# Fitting a minibinder to a TetR-type protein

How can a small helical protein cover a surface where acidic and basic side chains mingle with histidines and small nonpolar groups? That is the problem posed by this site on an HTH TetR-type domain-containing protein from Steroidobacteraceae. All structures and outcomes here are computed predictions, with no binding measured.

Target: MARPIIASDEEILQAAHRVLDRRGPDAFSIAEVAAEAGLSRATIILRFRSTSALKLTLLTQVVQHFAAAIAQVPKPKGGDGLLHIAAFIGTHLHSRESSAKFFARYNANLQDPELTDLEHKRGKILLDAISAVMPKVAIEHDAAVRAFLSQLTGNIIAWLATDDQDSRRYLVLRTRDWLQLAGIRFSEELVKEFTAGSTAPIKKTSASTPARSAPRAKRRSN

Starting binder: MSREEIEEEKDSLVEKLERVMREFRKDMKEDGDGMSFELLAYYIFRIMELMKKIRKAEEELEE

Backbone model:
């Protein structure tokens, strides 16, 4: 007996996640999910009612998974906690293709009133994680948390414009630069740990050192 | 729930886990570098949930 006659919600949701990943948000439909799952459109509609309801369920799962994943990130107080968060985000965006898929889906979701609140919730989960480890600084706490997020997002965008293949290494090094500017103490040993041959378990090429880029420490011969 | 019913539930969960693992391996081989974090996380959490249910069924079968 190869399969149950009645498809489970999980089989449909798996097919839906695959459709979003491979075809993007613009091609997502009940028909595409049915084809991927090997089921009728009527079966999908019976279980999930509409394309909008299915999209809402998928994004709810995404937000729940993000919350669970970031909860596992080590969160020592101070700069080391901020470095752990940066390393986590860099792992999250492990290739230019995976990053492009993220931004395409994110942009589409922000244009949908039913999905916008969930994207704001995902953003708040990250801000709360940053807030939990942010040390006392010269400016107001919430402002420091937002400034850290701004440098993080800005450096993700800058990374996309480089030929550096290692997003985690790039983001950790740029976060270290920001911590130095902000006067926040951190462990250079932890930076070294995150940047030393950090080949992802996902098949990525280890071209982590741009030959033409001058490291900040090396720009000064003195 | 009888011992026989728990064993059948466990066997069904193991079959599901094997299918999910096979699909995950296939997707990783074909498009691992391009796999979004959302899909990767979905697979990881689904595998974790199935393993958790299998462990619970094993515990209910006693020692």
């Amino acid at each position: 007996m190869a399969r149950p006659i009645i498809a489970s919600d999980e089989e449909i949701l798996q097919a839906a996640h695959r459709v979003l990943d491979r075809r993007g948000p613009d091609a997502f439909s009940i028909a595409e999910v049915a084809a991927e799952a090997g089921l009728s459109r009527a079966t999908i509609i019976l279980r999930f009612r509409s394309t909008s309801a299915l999209k809402l369920t998928l994004l709810t799962q995404v937000v729940q998974h993000f919350a669970a994943a970031i909860a596992q990130v080590p969160k020592p107080k101070g700069g080391d906690g901020l470095l752990h968060i940066a390393a986590f985000i860099g792992t999250h965006l492990h290739s230019r293709e995976s990053s492009a898929k993220f931004f395409a889906r994110y942009n589409a979701n922000l244009q949908d009133p039913e999905l916008t609140d969930l994207e704001h919730k995902r953003g708040k989960i990250l801000l709360d994680a940053i807030s939990a480890v942010m040390p006392k600084v010269a400016i107001e706490h919430d402002a420091a948390v937002r400034a850290f997020l701004s440098q993080l997002t800005g450096n993700i965008i800058a990374w996309l414009a480089t030929d550096d293949q290692d997003s985690r290494r790039y983001l950790v090094l740029r976060t270290r630069d920001w911590l130095q500017l902000a006067g926040i103490r951190f462990s250079e040993e932890l930076v070294k740990e995150f940047t030393a041959g950090s080949t992802a378990p996902i098949k990525k090429t280890s071209a982590s050192t741009p030959a033409r880029s001058a490291p900040r420490a090396k720009r000064r011969s003195n | 729930m009888s011992r026989e019913e728990i064993e059948e539930e466990k066997d069904s969960l193991v079959e599901k886990l094997e299918r999910v693992m096979r699909e995950f391996r296939k997707d990783m081989k074909e498009d691992g570098d391009g796999m979004s974090f959302e899909l990767l996380a979905y697979y990881i959490f689904r595998i974790m949930e199935l393993m958790k249910k299998i462990r619970k069924a094993e515990e209910e079968l006693e020692e």

The 63-residue binder has two helices joined by a loop. Each design modifies the running best, initially this starting sequence.

## 1. Y42S

Would Y42S make predicted binding weaker or stronger? Stronger, most likely, and the change is kept.

On helix 2, Tyr42 lies against target Gln14, His17 and His65 and hydrogen-bonds to the Glu10 backbone. Serine still touches His17 and hydrogen-bonds to Gln14. Binder Ala41 now reaches His65, suggesting that removing the ring lets the helix settle closer.

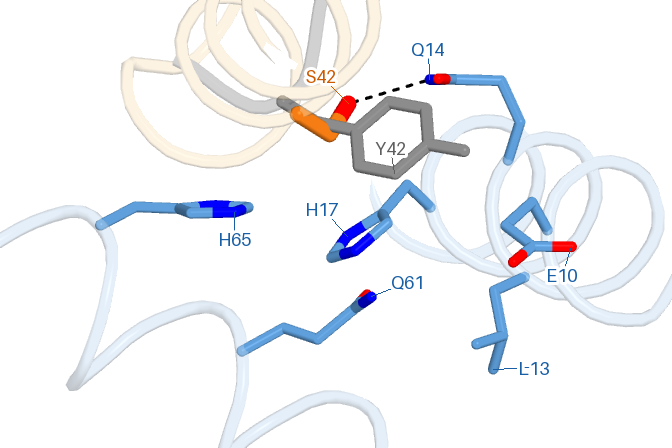
Y42S, with the old side chain gray, the new one orange, and target residues including Gln14, His17 and His65 blue. Each close-up shows one of several predicted models, with close polar atoms joined by dashes; a bond that most other predictions lack is treated as absent in the text.

## 2. E38R and A41G

Do E38R and A41G improve or worsen modelled binding? They worsen it greatly and are dropped.

Binder Glu38 forms a salt bridge with target Arg122 and touches Val62 and Arg105, while binder Ala41 meets target His65. The variant cannot be placed reliably. Charge repulsion or a glycine-loosened helix 2 could be responsible.

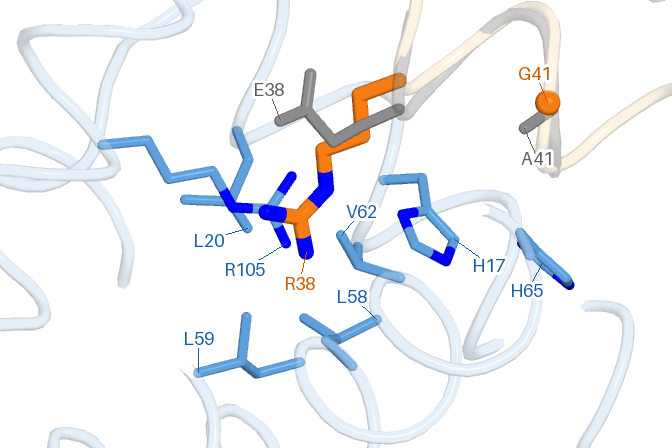
E38R and A41G overlaid on the earlier pose, near target Val62, His65 and Arg105.

## 3. G34N and Y43G

With G34N and Y43G, is the binder expected to bind less or more avidly? Less avidly, so the running best stands.

In the binder's loop, the Gly34 backbone hydrogen-bonds to target Lys101. On helix 2, Tyr43 touches target Gln14 and hydrogen-bonds to Arg18. The new contacts are uncertain, but asparagine may strain the turn, and glycine cannot replace tyrosine's ring or hydroxyl.

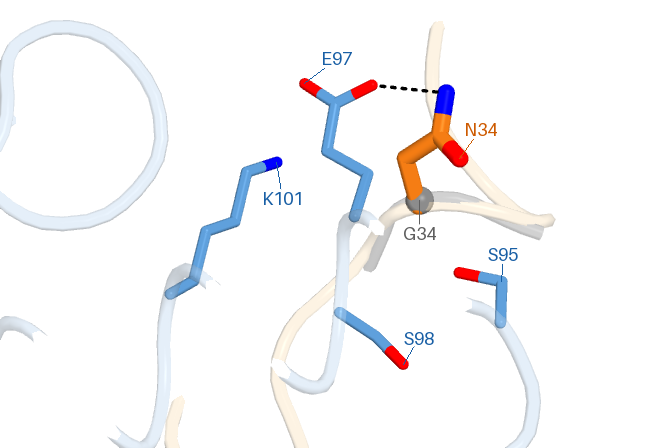
G34N beside target Ser95, Glu97, Ser98 and Lys101.

## 4. D31Q

Is D31Q predicted to reinforce the interaction? No, it likely leaves it as is, and is not adopted here.

On helix 1, Asp31 sits near the similarly charged target Asp21. Neutral glutamine hydrogen-bonds to target Asp21 and Lys101. This looks favorable, so the contacts do not explain the lack of gain.

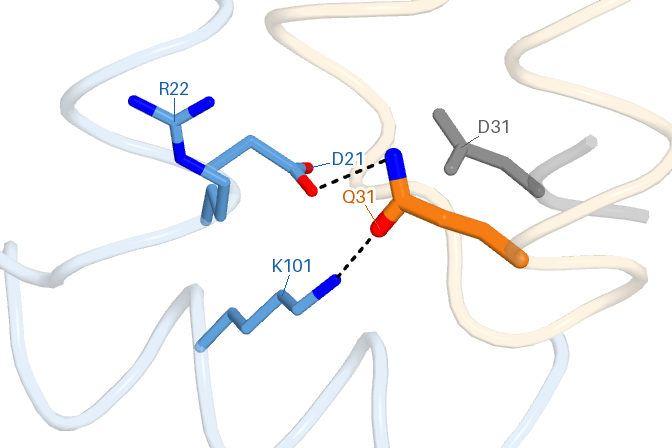
D31Q with target Asp21, Arg22 and Lys101.

## 5. F45V

Would F45V strengthen the binder's modelled grip? No, it weakens it, and phenylalanine stays.

Phe45 on helix 2 rests against target His65 and Ala68. Valine yields no dependable arrangement of the complex, plausibly because it cannot reproduce the ring's broad, flat contact.

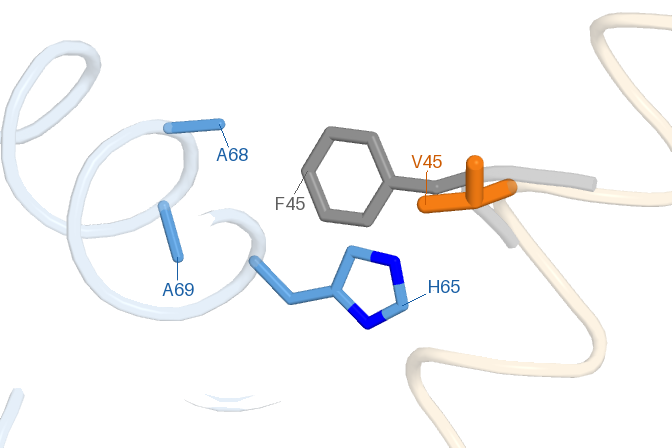
F45V facing target His65, Ala68 and Ala69.

## 6. D33E

Would D33E make computed binding weaker or stronger than in the running best? Probably neither, and it is set aside.

Binder Asp33 makes backbone hydrogen bonds with target His94 and Ser95, whereas glutamate keeps only the Ser95 bond. Binder Asp31 gains a salt bridge to target Lys101 but approaches acidic Glu97, and binder Tyr43 loses its bond to target Arg18. These shifts may cancel.

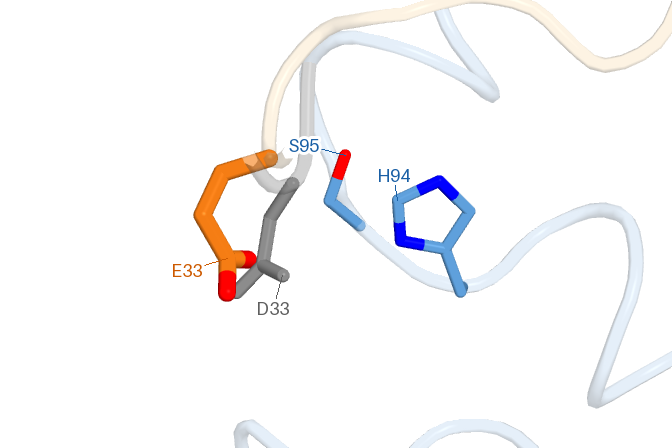
D33E next to target His94 and Ser95.

## 7. F37T and F45Q

Do F37T and F45Q improve or worsen predicted binding? They worsen it sharply, and neither is kept.

Helix 2 loses the rings that meet target His92 (from Phe37) and His65 and Ala68 (from Phe45). No trustworthy placement emerges. Smaller, polar side chains probably cover these patches poorly, though the blame cannot be divided.

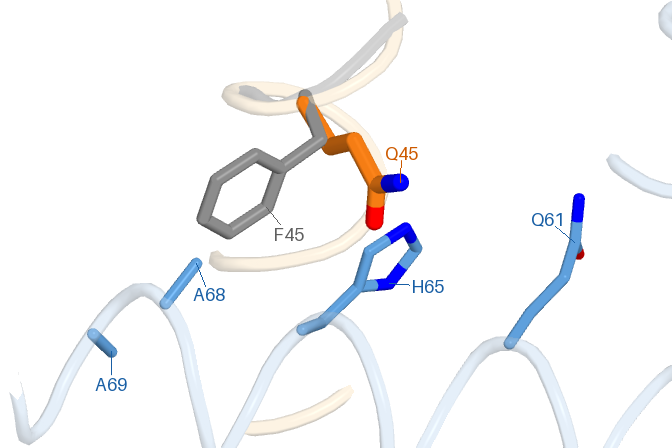
F45Q overlaid on the earlier pose, with target Gln61, His65, Ala68 and Ala69.

## 8. R19M

Is the R19M variant expected to bind less or more avidly? About equally avidly, so arginine remains.

Arg19 on helix 1 forms a salt bridge with target Glu11, while methionine finds no lasting partner. The bridge apparently adds little, as is common when water competes for both charges.

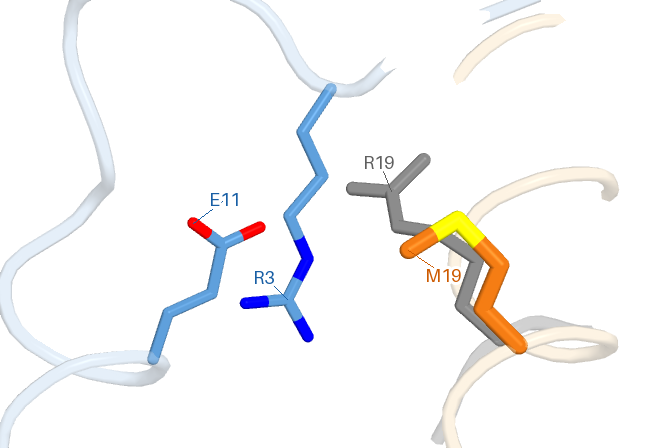
R19M near target Arg3 and Glu11.

## 9. A41T and Y43T

Are A41T and Y43T likely to reinforce the modelled interaction? No, they likely undermine it, and both are discarded.

Binder Ala41 fits against target His65, and binder Tyr43 engages target Gln14 and Arg18. Where the threonines would sit is unresolved. Their branched side chains might crowd the first site, underfill the second or destabilize helix 2.

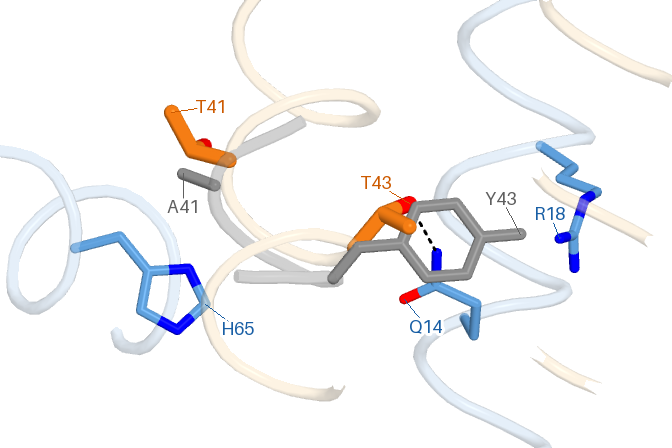
A41T and Y43T with target Gln14, Arg18 and His65.

## 10. F37Y

Would F37Y strengthen the predicted grip? No, it stays roughly where it was, as does the running best.

Like binder Phe37, tyrosine leans on target His92, and it also reaches Phe66. Preserving the ring seems sufficient, with no evident reward for the added contact.

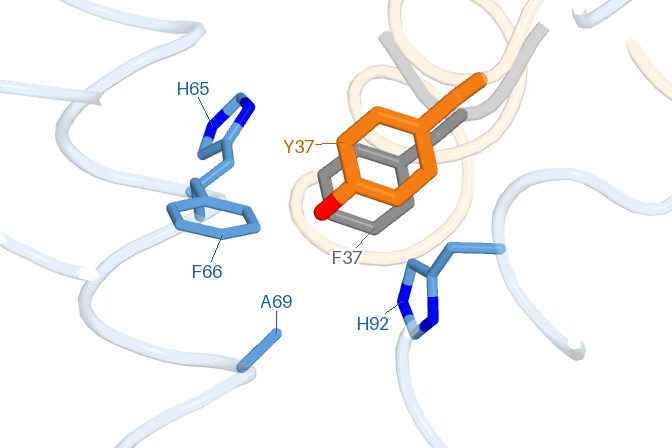
F37Y among target His65, Phe66, Ala69 and His92.

## 11. S12D and D27E

Would S12D with D27E make computed binding weaker or stronger? Stronger, most likely, and both carry forward.

On helix 1, Ser12 has no consistent partner, but aspartate forms a salt bridge with target Arg3. Binder position 27 trades a salt bridge with target Arg22 for packing against Arg18. Acidic side chains plausibly suit these basic neighbors, but either change could supply the gain.

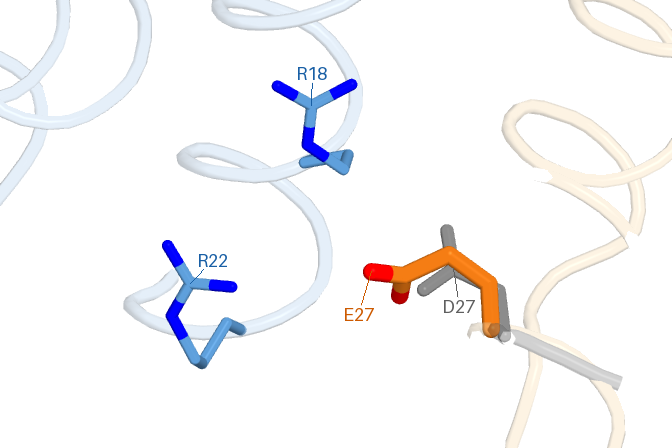
D27E alongside target Arg18 and Arg22.

## 12. F45L

Does F45L improve or worsen modelled binding? It worsens it severely and is rejected.

Without the binder's Phe45 ring against target His65 and Ala68, the complex is again poorly defined. Leucine is nonpolar and favors helices, so this result, together with valine's, suggests that aromatic shape matters here.

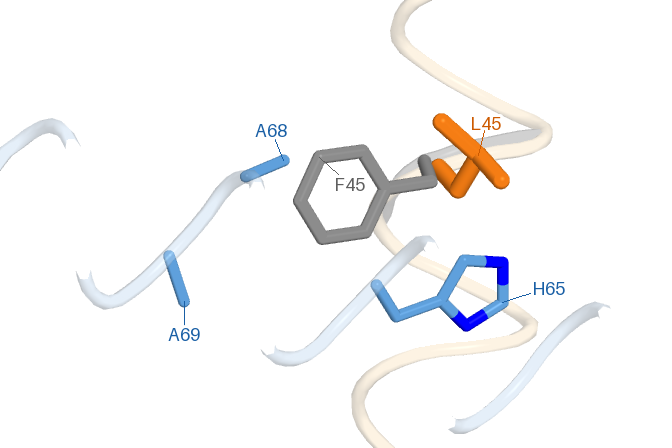
F45L opposite target His65, Ala68 and Ala69.

## 13. D31Q and R46H

With D31Q and R46H, is the binder predicted to bind less or more avidly? More avidly, making this the running best.

Binder Gln31 again replaces a like-charge encounter with hydrogen bonds to target Asp21 and Lys101. On helix 2, Arg46 touches target Glu10 and Glu11, while histidine keeps Glu10 and hydrogen-bonds to Gln14.

Among the wider shifts, binder Glu30 gains a salt bridge to target Arg22, binder Asp12 loses its bridge, and binder Ser42 loses contacts with target Gln14 and His17. Since D31Q alone is neutral in design 4, the gain may reflect R46H or the combination.

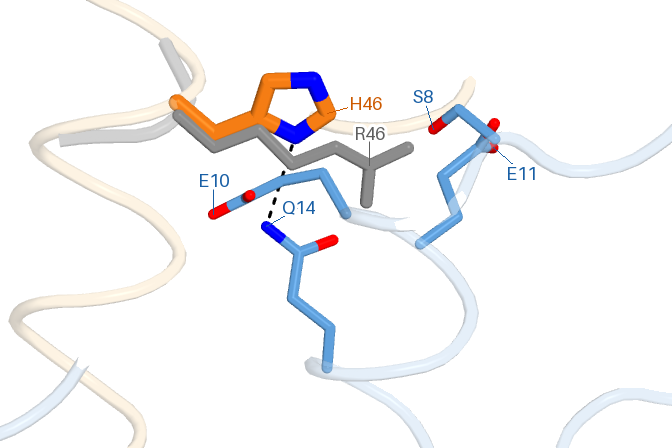
R46H with target Ser8, Glu10, Glu11 and Gln14.

## 14. K16E

Is K16E expected to reinforce the interaction? Yes, it likely does, and it is retained.

Lys16 on helix 1 only grazes target Ser8 and Glu11. Glutamate hydrogen-bonds to Ser8, which may outweigh its closeness to the negative Glu11.

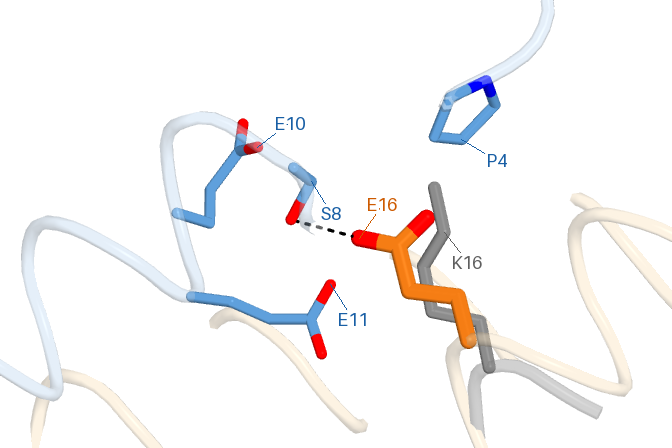
K16E near target Pro4, Ser8, Glu10 and Glu11.

## 15. D12Y

Would D12Y strengthen the computed grip? No, it weakens it, so aspartate stays.

In the running best, binder Asp12 again forms a salt bridge with target Arg3. Tyrosine merely brushes target Pro4, suggesting that the charge pair is useful.

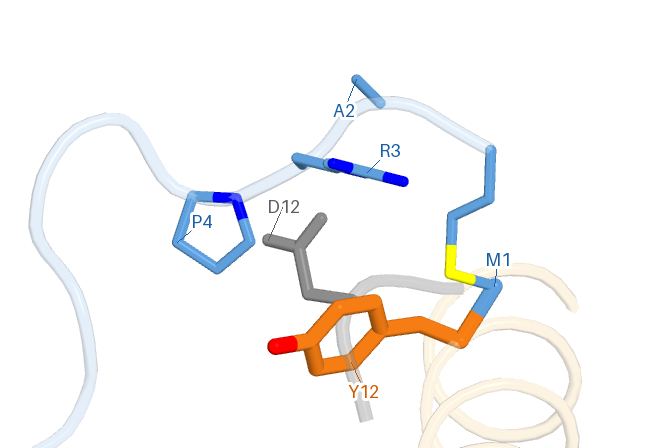
D12Y beside target Met1, Ala2, Arg3 and Pro4.

## 16. R25E and S36T

Would R25E with S36T make predicted binding weaker or stronger? Much weaker, most likely, and neither carries forward.

Arg25 on helix 1 has no persistent target contact. In the binder's loop, Ser36 hydrogen-bonds to target Asp21 through backbone and side chain and touches Lys101. The variant has no reliable fit. Threonine's extra methyl may crowd the loop, though the charge reversal could also contribute.

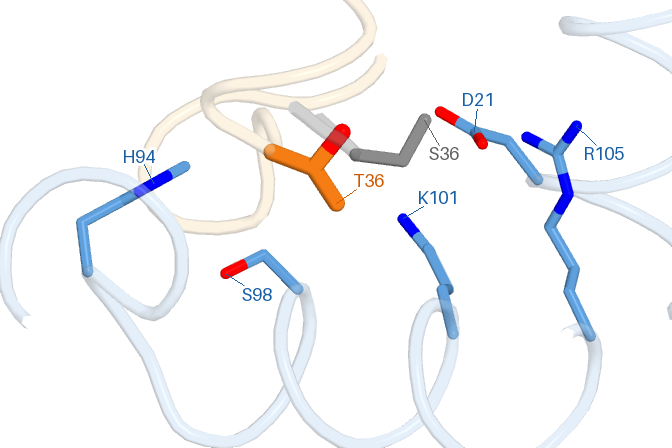
S36T overlaid on the earlier pose, near target Asp21, His94 and Lys101.

## What this target wants from a binder

Design 14 is the overall best, combining S12D, K16E, D27E, D31Q, Y42S and R46H. It is predicted to bind far better than the start, with a confidently modelled interface.

Final binder: MSREEIEEEKDDLVEELERVMREFRKEMKEQGDGMSFELLASYIFHIMELMKKIRKAEEELEE

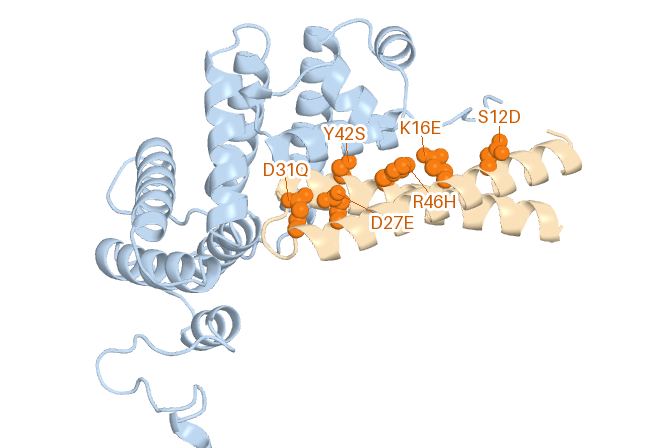
The final complex, with the target pale blue, the binder pale orange and the changed side chains as orange spheres.

On binder helix 2, the predictions favor phenylalanine at 45 against target His65, Ala68 and Ala69, and accept phenylalanine or tyrosine at 37. They prefer small, polar serine to tyrosine at 42. Binder Glu38, Ala41, Tyr43 and His46 also appear suitable, as do Gly34 and Ser36 in the loop, although that evidence comes from paired changes.

On helix 1, they favor aspartate at 12 facing target Arg3 and glutamate at 16 reaching target Ser8. Binder Glu27 and Gln31 fit without a demonstrated benefit of their own, and position 19 tolerates losing its charge.

The predictions argue against replacing the ring at binder position 45 or the acid at 12. More tentatively, they discourage a positive charge at 38, glycine or threonine at 41 and 43, and added bulk at 34 and 36.